How does an antibody hold a surface made largely of acidic loops, with hydrophobic side chains scattered among the charges? This site on the phage tail terminator protein poses that problem: covering it displaces water from carboxylates and backbone groups that then need new partners.

Target sequence: MEINNAIRKQVVADLKAGLVDETGESIIATFFNGNPRYIAVPEFEAEENDTDIPAISVSLSEGQCVEEDFEEITWRSDLTIRIYLVADNNTEQELDALGEEVRKIITKHYTANGLLGLCNRQSFGYGQDEEQPWGTLDLVFTIEYTEEV

Starting antibody Fv: VH: DVQLQESGPSLVKPSQTLSLTCSVTGDSVTRDYWSWIRKFPGNRLEYMGYVSSKGKTLYNPSLKSRISITRDTSKNQYYLDLNSVTTEDTATYYCANLLRTYWGQGTLVTVSA VL: DIVLTQSPATLSVTPGNSVSLSCRASQSVKNQLHWYQQKSHESPRLLIKYAALLRSGIPSRFRGRGRGTRFRLSINSVETEDFGMYFCQQLKKRPYTFGGGTKLEIK

Predicted starting complex, target first:
């Protein structure tokens, strides 16, 4: 759906603009539009490492039509912002620090440049994979948006 | 929590082999990369090498003829052997997992007659 | 090998003032650079991961920035506990080299 892709692109752009150091350079190595199938982590057996970490993915799910007429349809969906870090003794605390920075950008007044009519905090969740070296924090928002039929 | 602790002799004579043990708790030496790093008098740090999850080793070329890093998965330990030491090998030795940013406390090894 | 050049070698500062330490890589390390503090007779203490991520438990007066070949560690309003050695380390390309260090000392 073109509207869903537009929302994810705008959220990525806004996160990229807000999650920066003093010089305006991103503190996030990789942003994903949607859920990635693969995330590069450090592999020391290679002569050179490439890593996507720290990473953020932006995804939409659970879309429901809440109103439709001959001209417009209004959707309600879950906007998930997932933060990825390499797991260590302090992973949850460091995920929390990045999560707080994301929450300063994606506020209750956030509109994604006028694409959203609603953006409310819904839930959060931590994830760890026993086989993978990363941990995650999901920040989930209820969003509403309208597109022309 | 993960902890790394170095153990071994604090004094070694020239030409002998310096042997150290790193005991790991809270994680398994069968995962990731397990490194040795040393700090010389004068605060210069040198990366020495690692042993990997597959038992593969990588050594700093400056040491490759003298260094051996091994592991014992049943004891959850890994080891440094540095042979033919000289007084220039006097340093504080650290075990570390650089992927997870774990460091041991360090142990000072003095090489002297 | 990737050479990390830290400057200045020694930085004298009065507590309460702010400082900035430099680390320059001989080739791009992207964001694969960590900053450590080391006081006498202690193990290295990780301050900053991946150029800019503050380690949990490290005071917010420490900040890292940079990408590619040029990196800085800033300490706003230096406290007496901050004096010691500071090292950068790259994890982009083996061997995973360290900088020569910057000594932060009381003026």
């Amino acid at each position: 759906m073109e509207i869903n892709n537009a929302i994810r692109k705008q959220v990525v752009a806004d996160l990229k603009a807000g999650l920066v150091d003093e010089t305006g350079e991103s503190i996030i190595a990789t942003f994903f539009n949607g859920n990635p199938r693969y995330i590069a982590v450090p592999e020391f057996e290679a002569e050179e490492n490439d890593t996507d970490i720290p990473a953020i993915s932006v995804s939409l799910s659970e879309g429901q039509c809440v109103e439709e007429d001959f001209e417009e349809i209004t959707w309600r969906s879950d906007l998930t912002i997932r933060i990825y870090l390499v797991a260590d003794n302090n992973t949850e605390q460091e995920l929390d620090a990045l999560g707080e920075e994301v929450r300063k950008i994606i506020t209750k007044h956030y509109t994604a440049n006028g694409l959203l009519g609603l953006c409310n905090r819904q839930s959060f969740g931590y994830g760890q994979d026993e086989e993978q070296p990363w941990g995650t924090l999901d920040l989930v928002f209820t969003i509403e948006y309208t597109e022309e039929v | 929590d993960v902890q790394l602790q170095e153990s071994g002799p604090s004094l070694v004579k020239p030409s002998q082999t310096l042997s150290l043990t790193c005991s790991v708790t809270g994680d398994s030496v069968t995962r990731d990369y397990w490194s040795w790093i040393r700090k010389f008098p004068g605060n210069r740090l040198e990366y020495m090498g690692y042993v990997s999850s597959k038992g593969k080793t990588l050594y700093n070329p400056s040491l490759k003829s003298r260094i051996s890093i091994t592991r014992d998965t049943s004891k959850n330990q890994y080891y440094l052997d540095l042979n033919s030491v000289t007084t220039e090998d006097t340093a504080t030795y650290y075990c570390a997992n650089l992927l997870r940013t774990y460091w041991g406390q360090g142990t000072l090894v003095t090489v002297s007659a | 090998d990737i050479v990390l050049t830290q400057s200045p070698a020694t930085l004298s500062v009065t507590p309460g003032n702010s400082v900035s330490l430099s680390c320059r890589a001989s080739q791009s390390v992207k964001n694969q650079l960590h900053w450590y503090q080391q006081k006498s007779h202690e193990s290295p203490r990780l301050l900053i991961k991946y150029a800019a991520l503050l380690r949990s438990g490290i005071p917010s007066r420490f900040r890292g920035r940079g990408r590619g070949t040029r990196f800085r560690l800033s300490i706003n309003s230096v406290e007496t506990e901050d004096f010691g050695m500071y090292f950068c380390q790259q994890l982009k390309k083996r061997p995973y080299t360290f900088g020569g260090g910057t000594k932060l000392e009381i003026k």

All structures and binding changes described here are computed predictions, not experimental observations. Numbering is sequential along each chain. Binder residues are labelled heavy-chain or light-chain, and all others belong to the target. Each mutant is built on and compared with the reference, the best design so far.

## Mutant 1

Q: Are light-chain N31->Q and Y96->F tolerated without loss of affinity?

A: Yes, and predicted affinity even improves. The longer glutamine keeps asparagine's hydrogen bond to the target's I53 backbone, adds one to the T51 backbone and touches A29. Phenylalanine still lies against F44, although tyrosine's bond to that backbone is gone. The added reach may explain the gain, but neither replacement is tested alone. Both enter the reference.

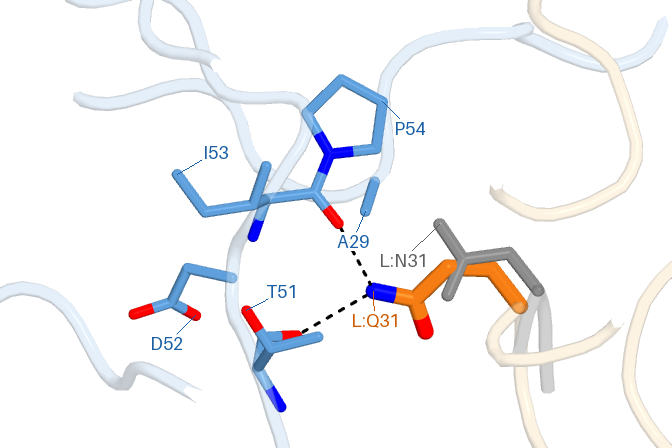
Light-chain N31->Q near target A29, T51 and I53, with the old side chain gray, the new one orange and target residues blue. In every panel, a dashed line is a polar contact in that particular model; a bond that most other predictions lack is treated as absent in the text.

## Mutant 2

Q: Are light-chain R55->Q and F96->Y expected to increase affinity?

A: No; a large decrease is expected, and no reliable binding arrangement emerges. The arginine forms salt bridges with target D88 and E94 and hydrogen-bonds to N90. Since the tyrosine is already present in the starting design, losing the positive charge is the likelier cause.

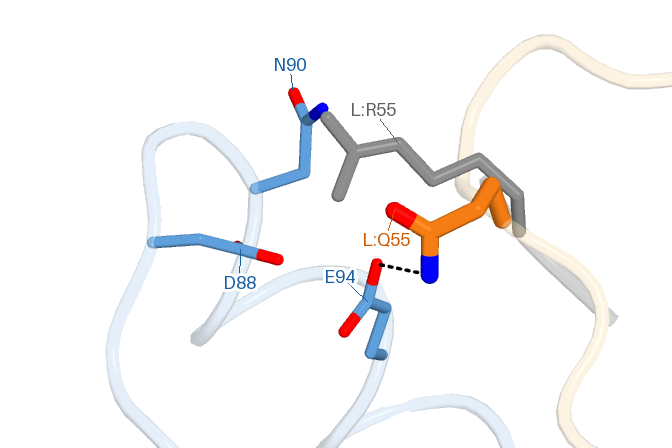
Light-chain R55->Q with target D88, N90 and E94.

## Mutant 3

Q: What would you expect from light-chain L53->A and R94->N?

A: Expect much weaker binding, with a complex too uncertain to read. In the reference, the leucine rests against target I27, P54 and L98, while the arginine follows E45 to E47, bonding to their backbone. Shorter side chains may leave either patch poorly covered.

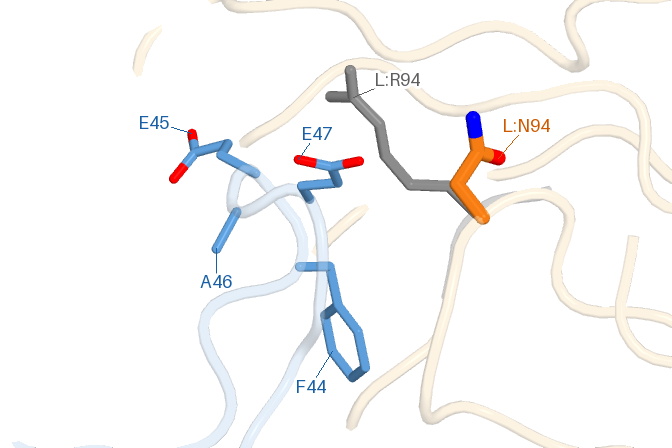
Light-chain R94->N beside target F44 through E47.

## Mutant 4

Q: Make a call on light-chain L53->I and R94->Y: keep, cut, or indifferent?

A: Indifferent; predicted binding is about flat, so the reference stays. Isoleucine retains leucine's contacts with target P54 and L98 but misses I27. Tyrosine gives up arginine's backbone bonds and only grazes E47. That arginine therefore seems dispensable here, which casts suspicion on the alanine in mutant 3 without clearing the asparagine.

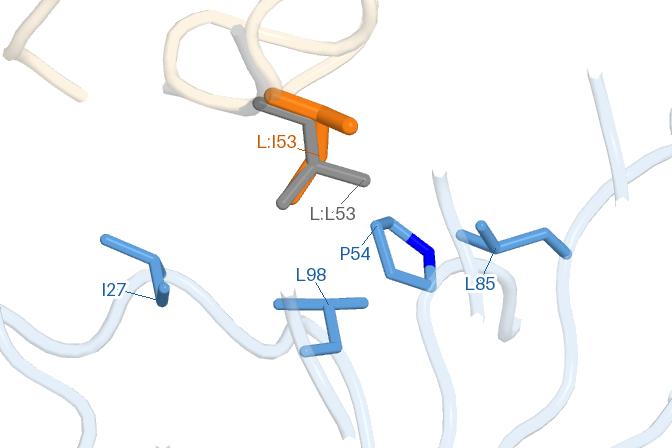
Light-chain L53->I among target I27, P54, L85 and L98.

## Mutant 5

Q: Would heavy-chain Y102->N with light-chain L54->F and F96->T strengthen the grip?

A: No, the predicted grip is far weaker, and the binder cannot be placed with confidence. The mutant removes the aromatic rings that cover target D88, N89 and F44, and enlarges a leucine that hardly reaches E94. Lost ring packing is a plausible cause, though the individual effects cannot be separated.

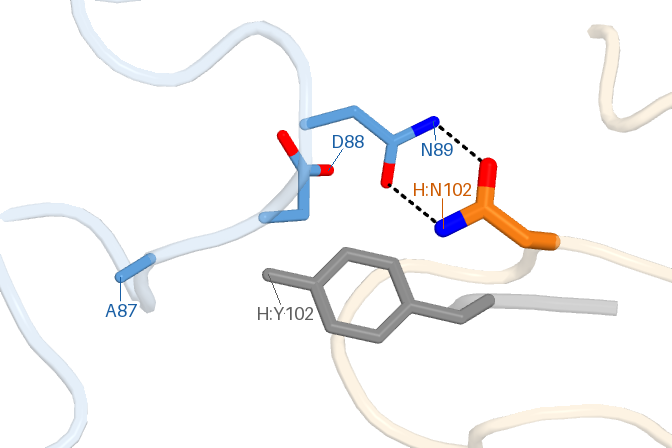
Heavy-chain Y102->N with target A87, D88 and N89.

## Mutant 6

Q: Evaluate heavy-chain Y33->F with light-chain L53->F: better binder, worse binder, or equivalent?

A: A far worse binder is predicted, with no dependable structure. The heavy-chain replacement deletes the hydroxyl that can bond to the target's F44 backbone. The light-chain one puts a rigid ring where leucine fits against I27, P54 and L98, possibly crowding them.

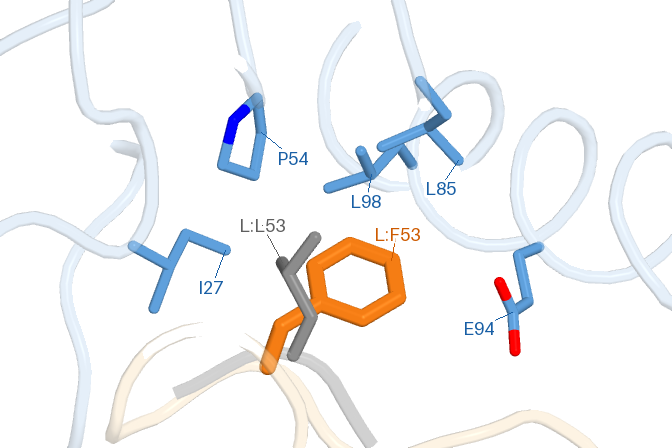
Light-chain L53->F near target I27, P54, L85 and L98.

## Mutant 7

Q: Can the binder accept heavy-chain Y50->R and light-chain Y50->Q without losing affinity?

A: No, predicted affinity falls sharply, and the new contacts are unresolved. The heavy-chain tyrosine touches target F44 and bonds to its backbone, while the light-chain tyrosine covers I53 and P54. Flexible charged or polar side chains probably suit these nonpolar partners poorly.

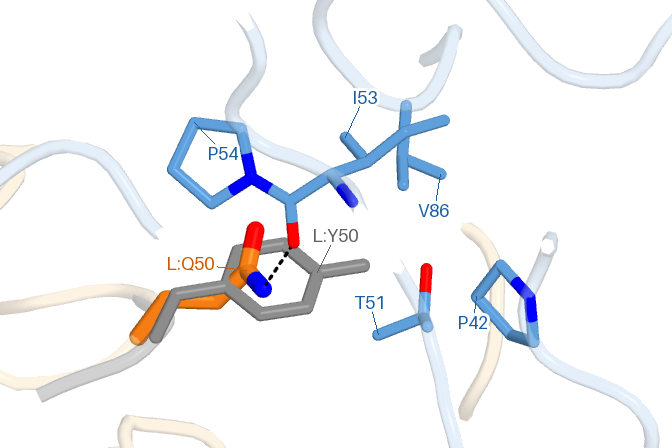
Light-chain Y50->Q near target P42, I53, P54 and V86.

## Mutant 8

Q: Should light-chain S56->A and K93->R raise affinity?

A: Yes, an increase is expected. Alanine trades serine's hydrogen bond to target N90 for packing across N90, Q93 and E94, and its backbone still bonds to E94. Lysine forms a salt bridge with E48, whereas arginine's broad charged group pairs with E47 as well. Either change could help, and both join the reference.

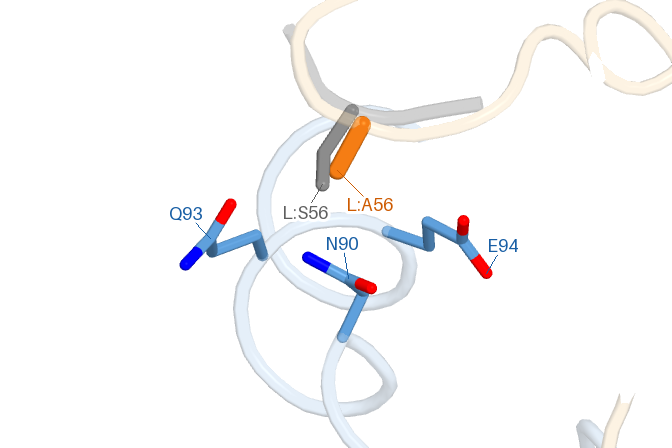
Light-chain S56->A with target N90, Q93 and E94.

## Mutant 9

Q: What should follow from heavy-chain L98->W with light-chain Y50->S and L53->I?

A: Expect much weaker binding. Tryptophan meets target F44 more fully than leucine does, and isoleucine touches P54 in place of L85, but serine loses tyrosine's contact with I53. Heavy-chain Y33 and R100 also lose their bonds to the target backbone. Because mutant 4 tolerates the isoleucine, the missing tyrosine ring or the tryptophan's bulk is more suspect.

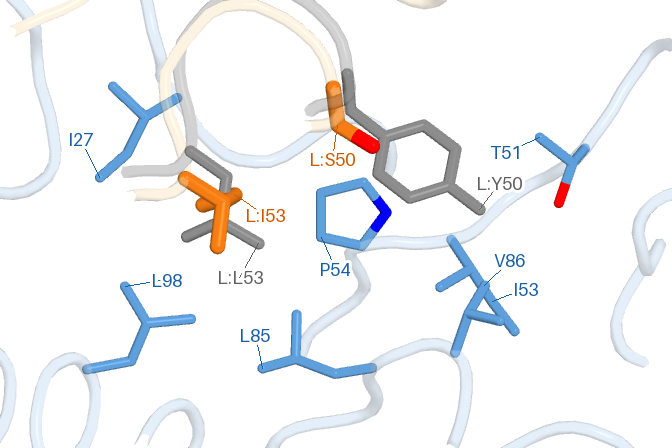
Light-chain Y50->S and L53->I near target I53, P54, L85 and L98.

## Mutant 10

Q: Keep, cut, or indifferent: heavy-chain Y33->M and L99->Y?

A: Cut; modelled binding worsens greatly. Methionine still touches target F44 but loses the bond to its backbone and the contact with E45. The new tyrosine keeps leucine's partners, P42, F44 and V86, and adds P133. Meanwhile, some light-chain contacts with N49 and I53 disappear, suggesting that the pair disturbs the wider fit.

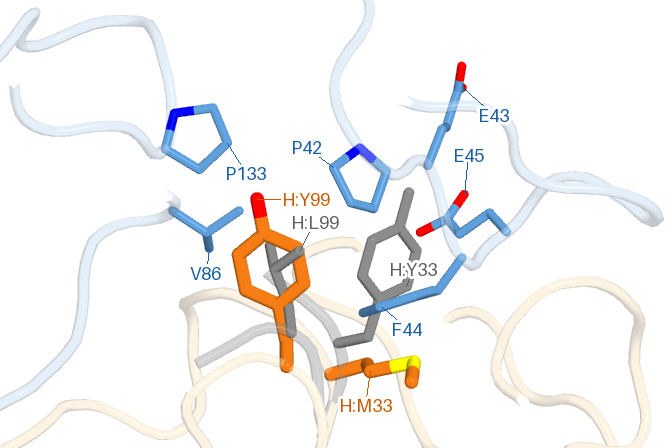
Heavy-chain L99->Y and Y33->M near target P42, F44, E45, V86 and P133.

## Mutant 11

Q: Would heavy-chain Y33->F and light-chain A56->S tighten the hold on the target?

A: No, the predicted hold weakens. Phenylalanine preserves packing with target F44 and E45 but cannot bond to the F44 backbone. Serine regains its bond to N90 while losing alanine's packing against Q93 and E94. Both may contribute. The drop is milder than in mutant 6, suggesting that light-chain L53->F does harm of its own there.

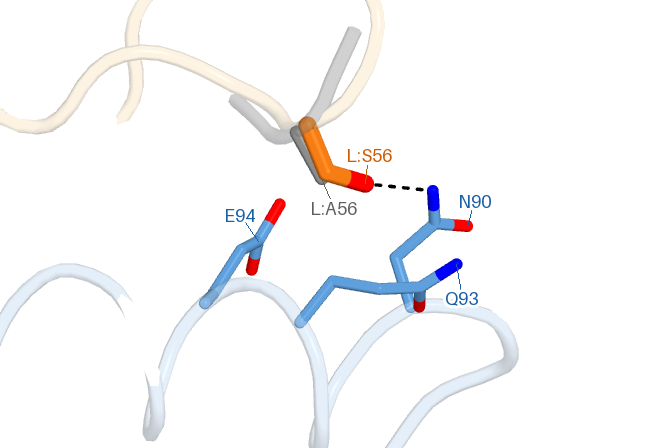
Light-chain A56->S with target N90, Q93 and E94.

## Mutant 12

Q: Do light-chain Y50->F and L54->I make a better, worse or equivalent binder?

A: Roughly equivalent, by prediction, so neither is carried forward. Phenylalanine covers target I53 and P54 as tyrosine does, and isoleucine, like leucine, only brushes E94. Light-chain K92 loses its salt bridge to E48 without evident cost. Alongside mutants 7 and 9, this suggests that the ring matters more than its hydroxyl.

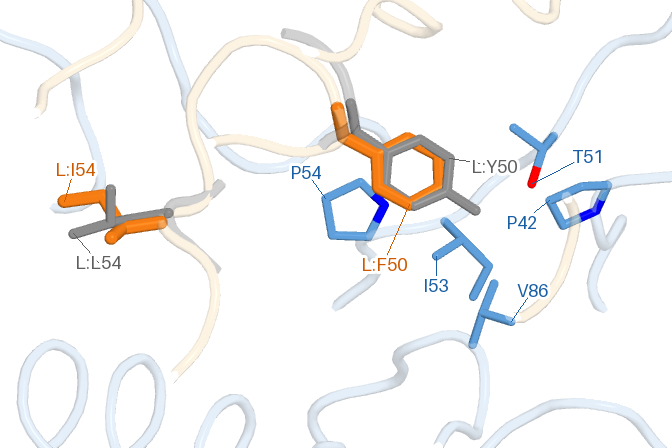
Light-chain Y50->F and L54->I with target P42, I53, P54 and V86.

## Mutant 13

Q: Is affinity preserved with heavy-chain S52->N and light-chain K30->R and Q32->N?

A: No, a loss is predicted. The first two replacements preserve, respectively, a hydrogen bond to target E45 and a salt bridge to D50. Shortening the glutamine, however, removes its hydrogen bonds to N49 and most of its contact with T51. Insufficient reach is the simplest inference.

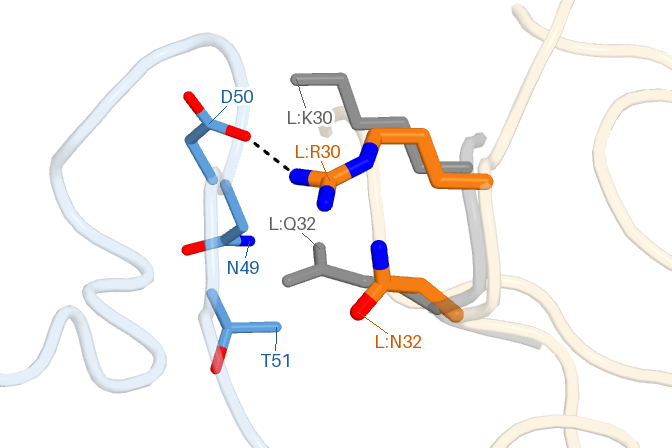
Light-chain Q32->N and K30->R with target N49, D50 and T51.

## Mutant 14

Q: Is higher affinity expected from heavy-chain L99->D with light-chain R94->Y and F96->Y?

A: No; a steep decrease is expected, and no trustworthy complex results. Each tyrosine, one near target E47 and one near F44, is accommodated in an earlier design. Aspartate is thus the leading suspect: it brings negative charge to an acidic site, just where leucine nestles against nonpolar P42, F44 and V86.

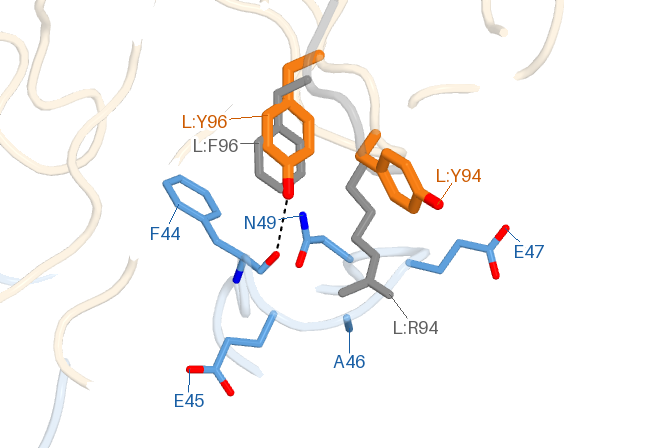
Light-chain R94->Y and F96->Y near target F44 through E47 and N49.

## Mutant 15

Q: What would you expect from heavy-chain Y50->I with light-chain K49->S and A51->G?

A: Expect stronger binding, probably; all three enter the reference. Isoleucine stays against target F44 but lacks tyrosine's bonds to the F44 and E45 backbone. Serine gives up lysine's salt bridges to D88 and E94, and neither alanine nor glycine makes a lasting contact. Elsewhere, heavy-chain Y33 gains packing with target E43, heavy-chain L58 with target E45, and light-chain R55 with target E94. Given the losses, the contacts do not readily explain the gain.

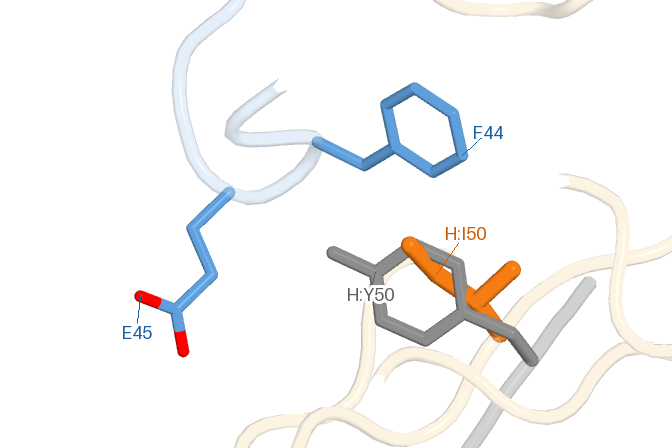
Heavy-chain Y50->I with target F44 and E45.

## The resulting design

Mutant 15 is the best overall and is predicted to bind far better than the start. It carries heavy-chain Y50->I and light-chain N31->Q, K49->S, A51->G, S56->A, K93->R and Y96->F.

Final sequence: VH: DVQLQESGPSLVKPSQTLSLTCSVTGDSVTRDYWSWIRKFPGNRLEYMGIVSSKGKTLYNPSLKSRISITRDTSKNQYYLDLNSVTTEDTATYYCANLLRTYWGQGTLVTVSA VL: DIVLTQSPATLSVTPGNSVSLSCRASQSVKQQLHWYQQKSHESPRLLISYGALLRAGIPSRFRGRGRGTRFRLSINSVETEDFGMYFCQQLKRRPFTFGGGTKLEIK

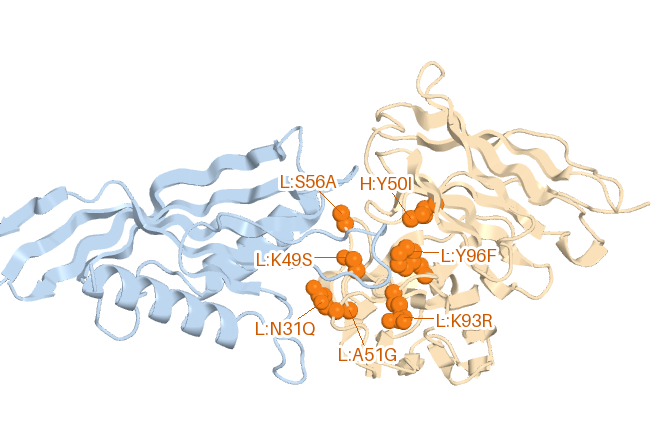
The final complex, with the target pale blue, the binder pale orange and side chains that differ from the start as orange spheres.

## What this target wants

Every mutant combines replacements, so preferences at single positions remain inferences. Around target F44, the predictions favor hydrophobic packing from heavy-chain I50 and L99 and light-chain F96, with heavy-chain Y33 supplying a hydroxyl to the target backbone. Over target I53, P54 and L98, they favor an aromatic ring at light-chain position 50 and leucine or isoleucine at light-chain position 53.

For the acidic patches, they favor positive charge in particular places: light-chain R55 facing target D88 and E94, and light-chain R93 facing target E47 and E48. Glutamines at light-chain positions 31 and 32 have the length to hydrogen-bond with the target loop from N49 to I53, and alanine suits light-chain position 56.

Not every polar contact is needed, as replacing light-chain K49 suggests. The changes to avoid, according to the predictions, are placing charge against the hydrophobic patches, swapping interface rings for small polar side chains, neutralizing light-chain R55, and markedly shrinking or enlarging the leucines that fit against the target.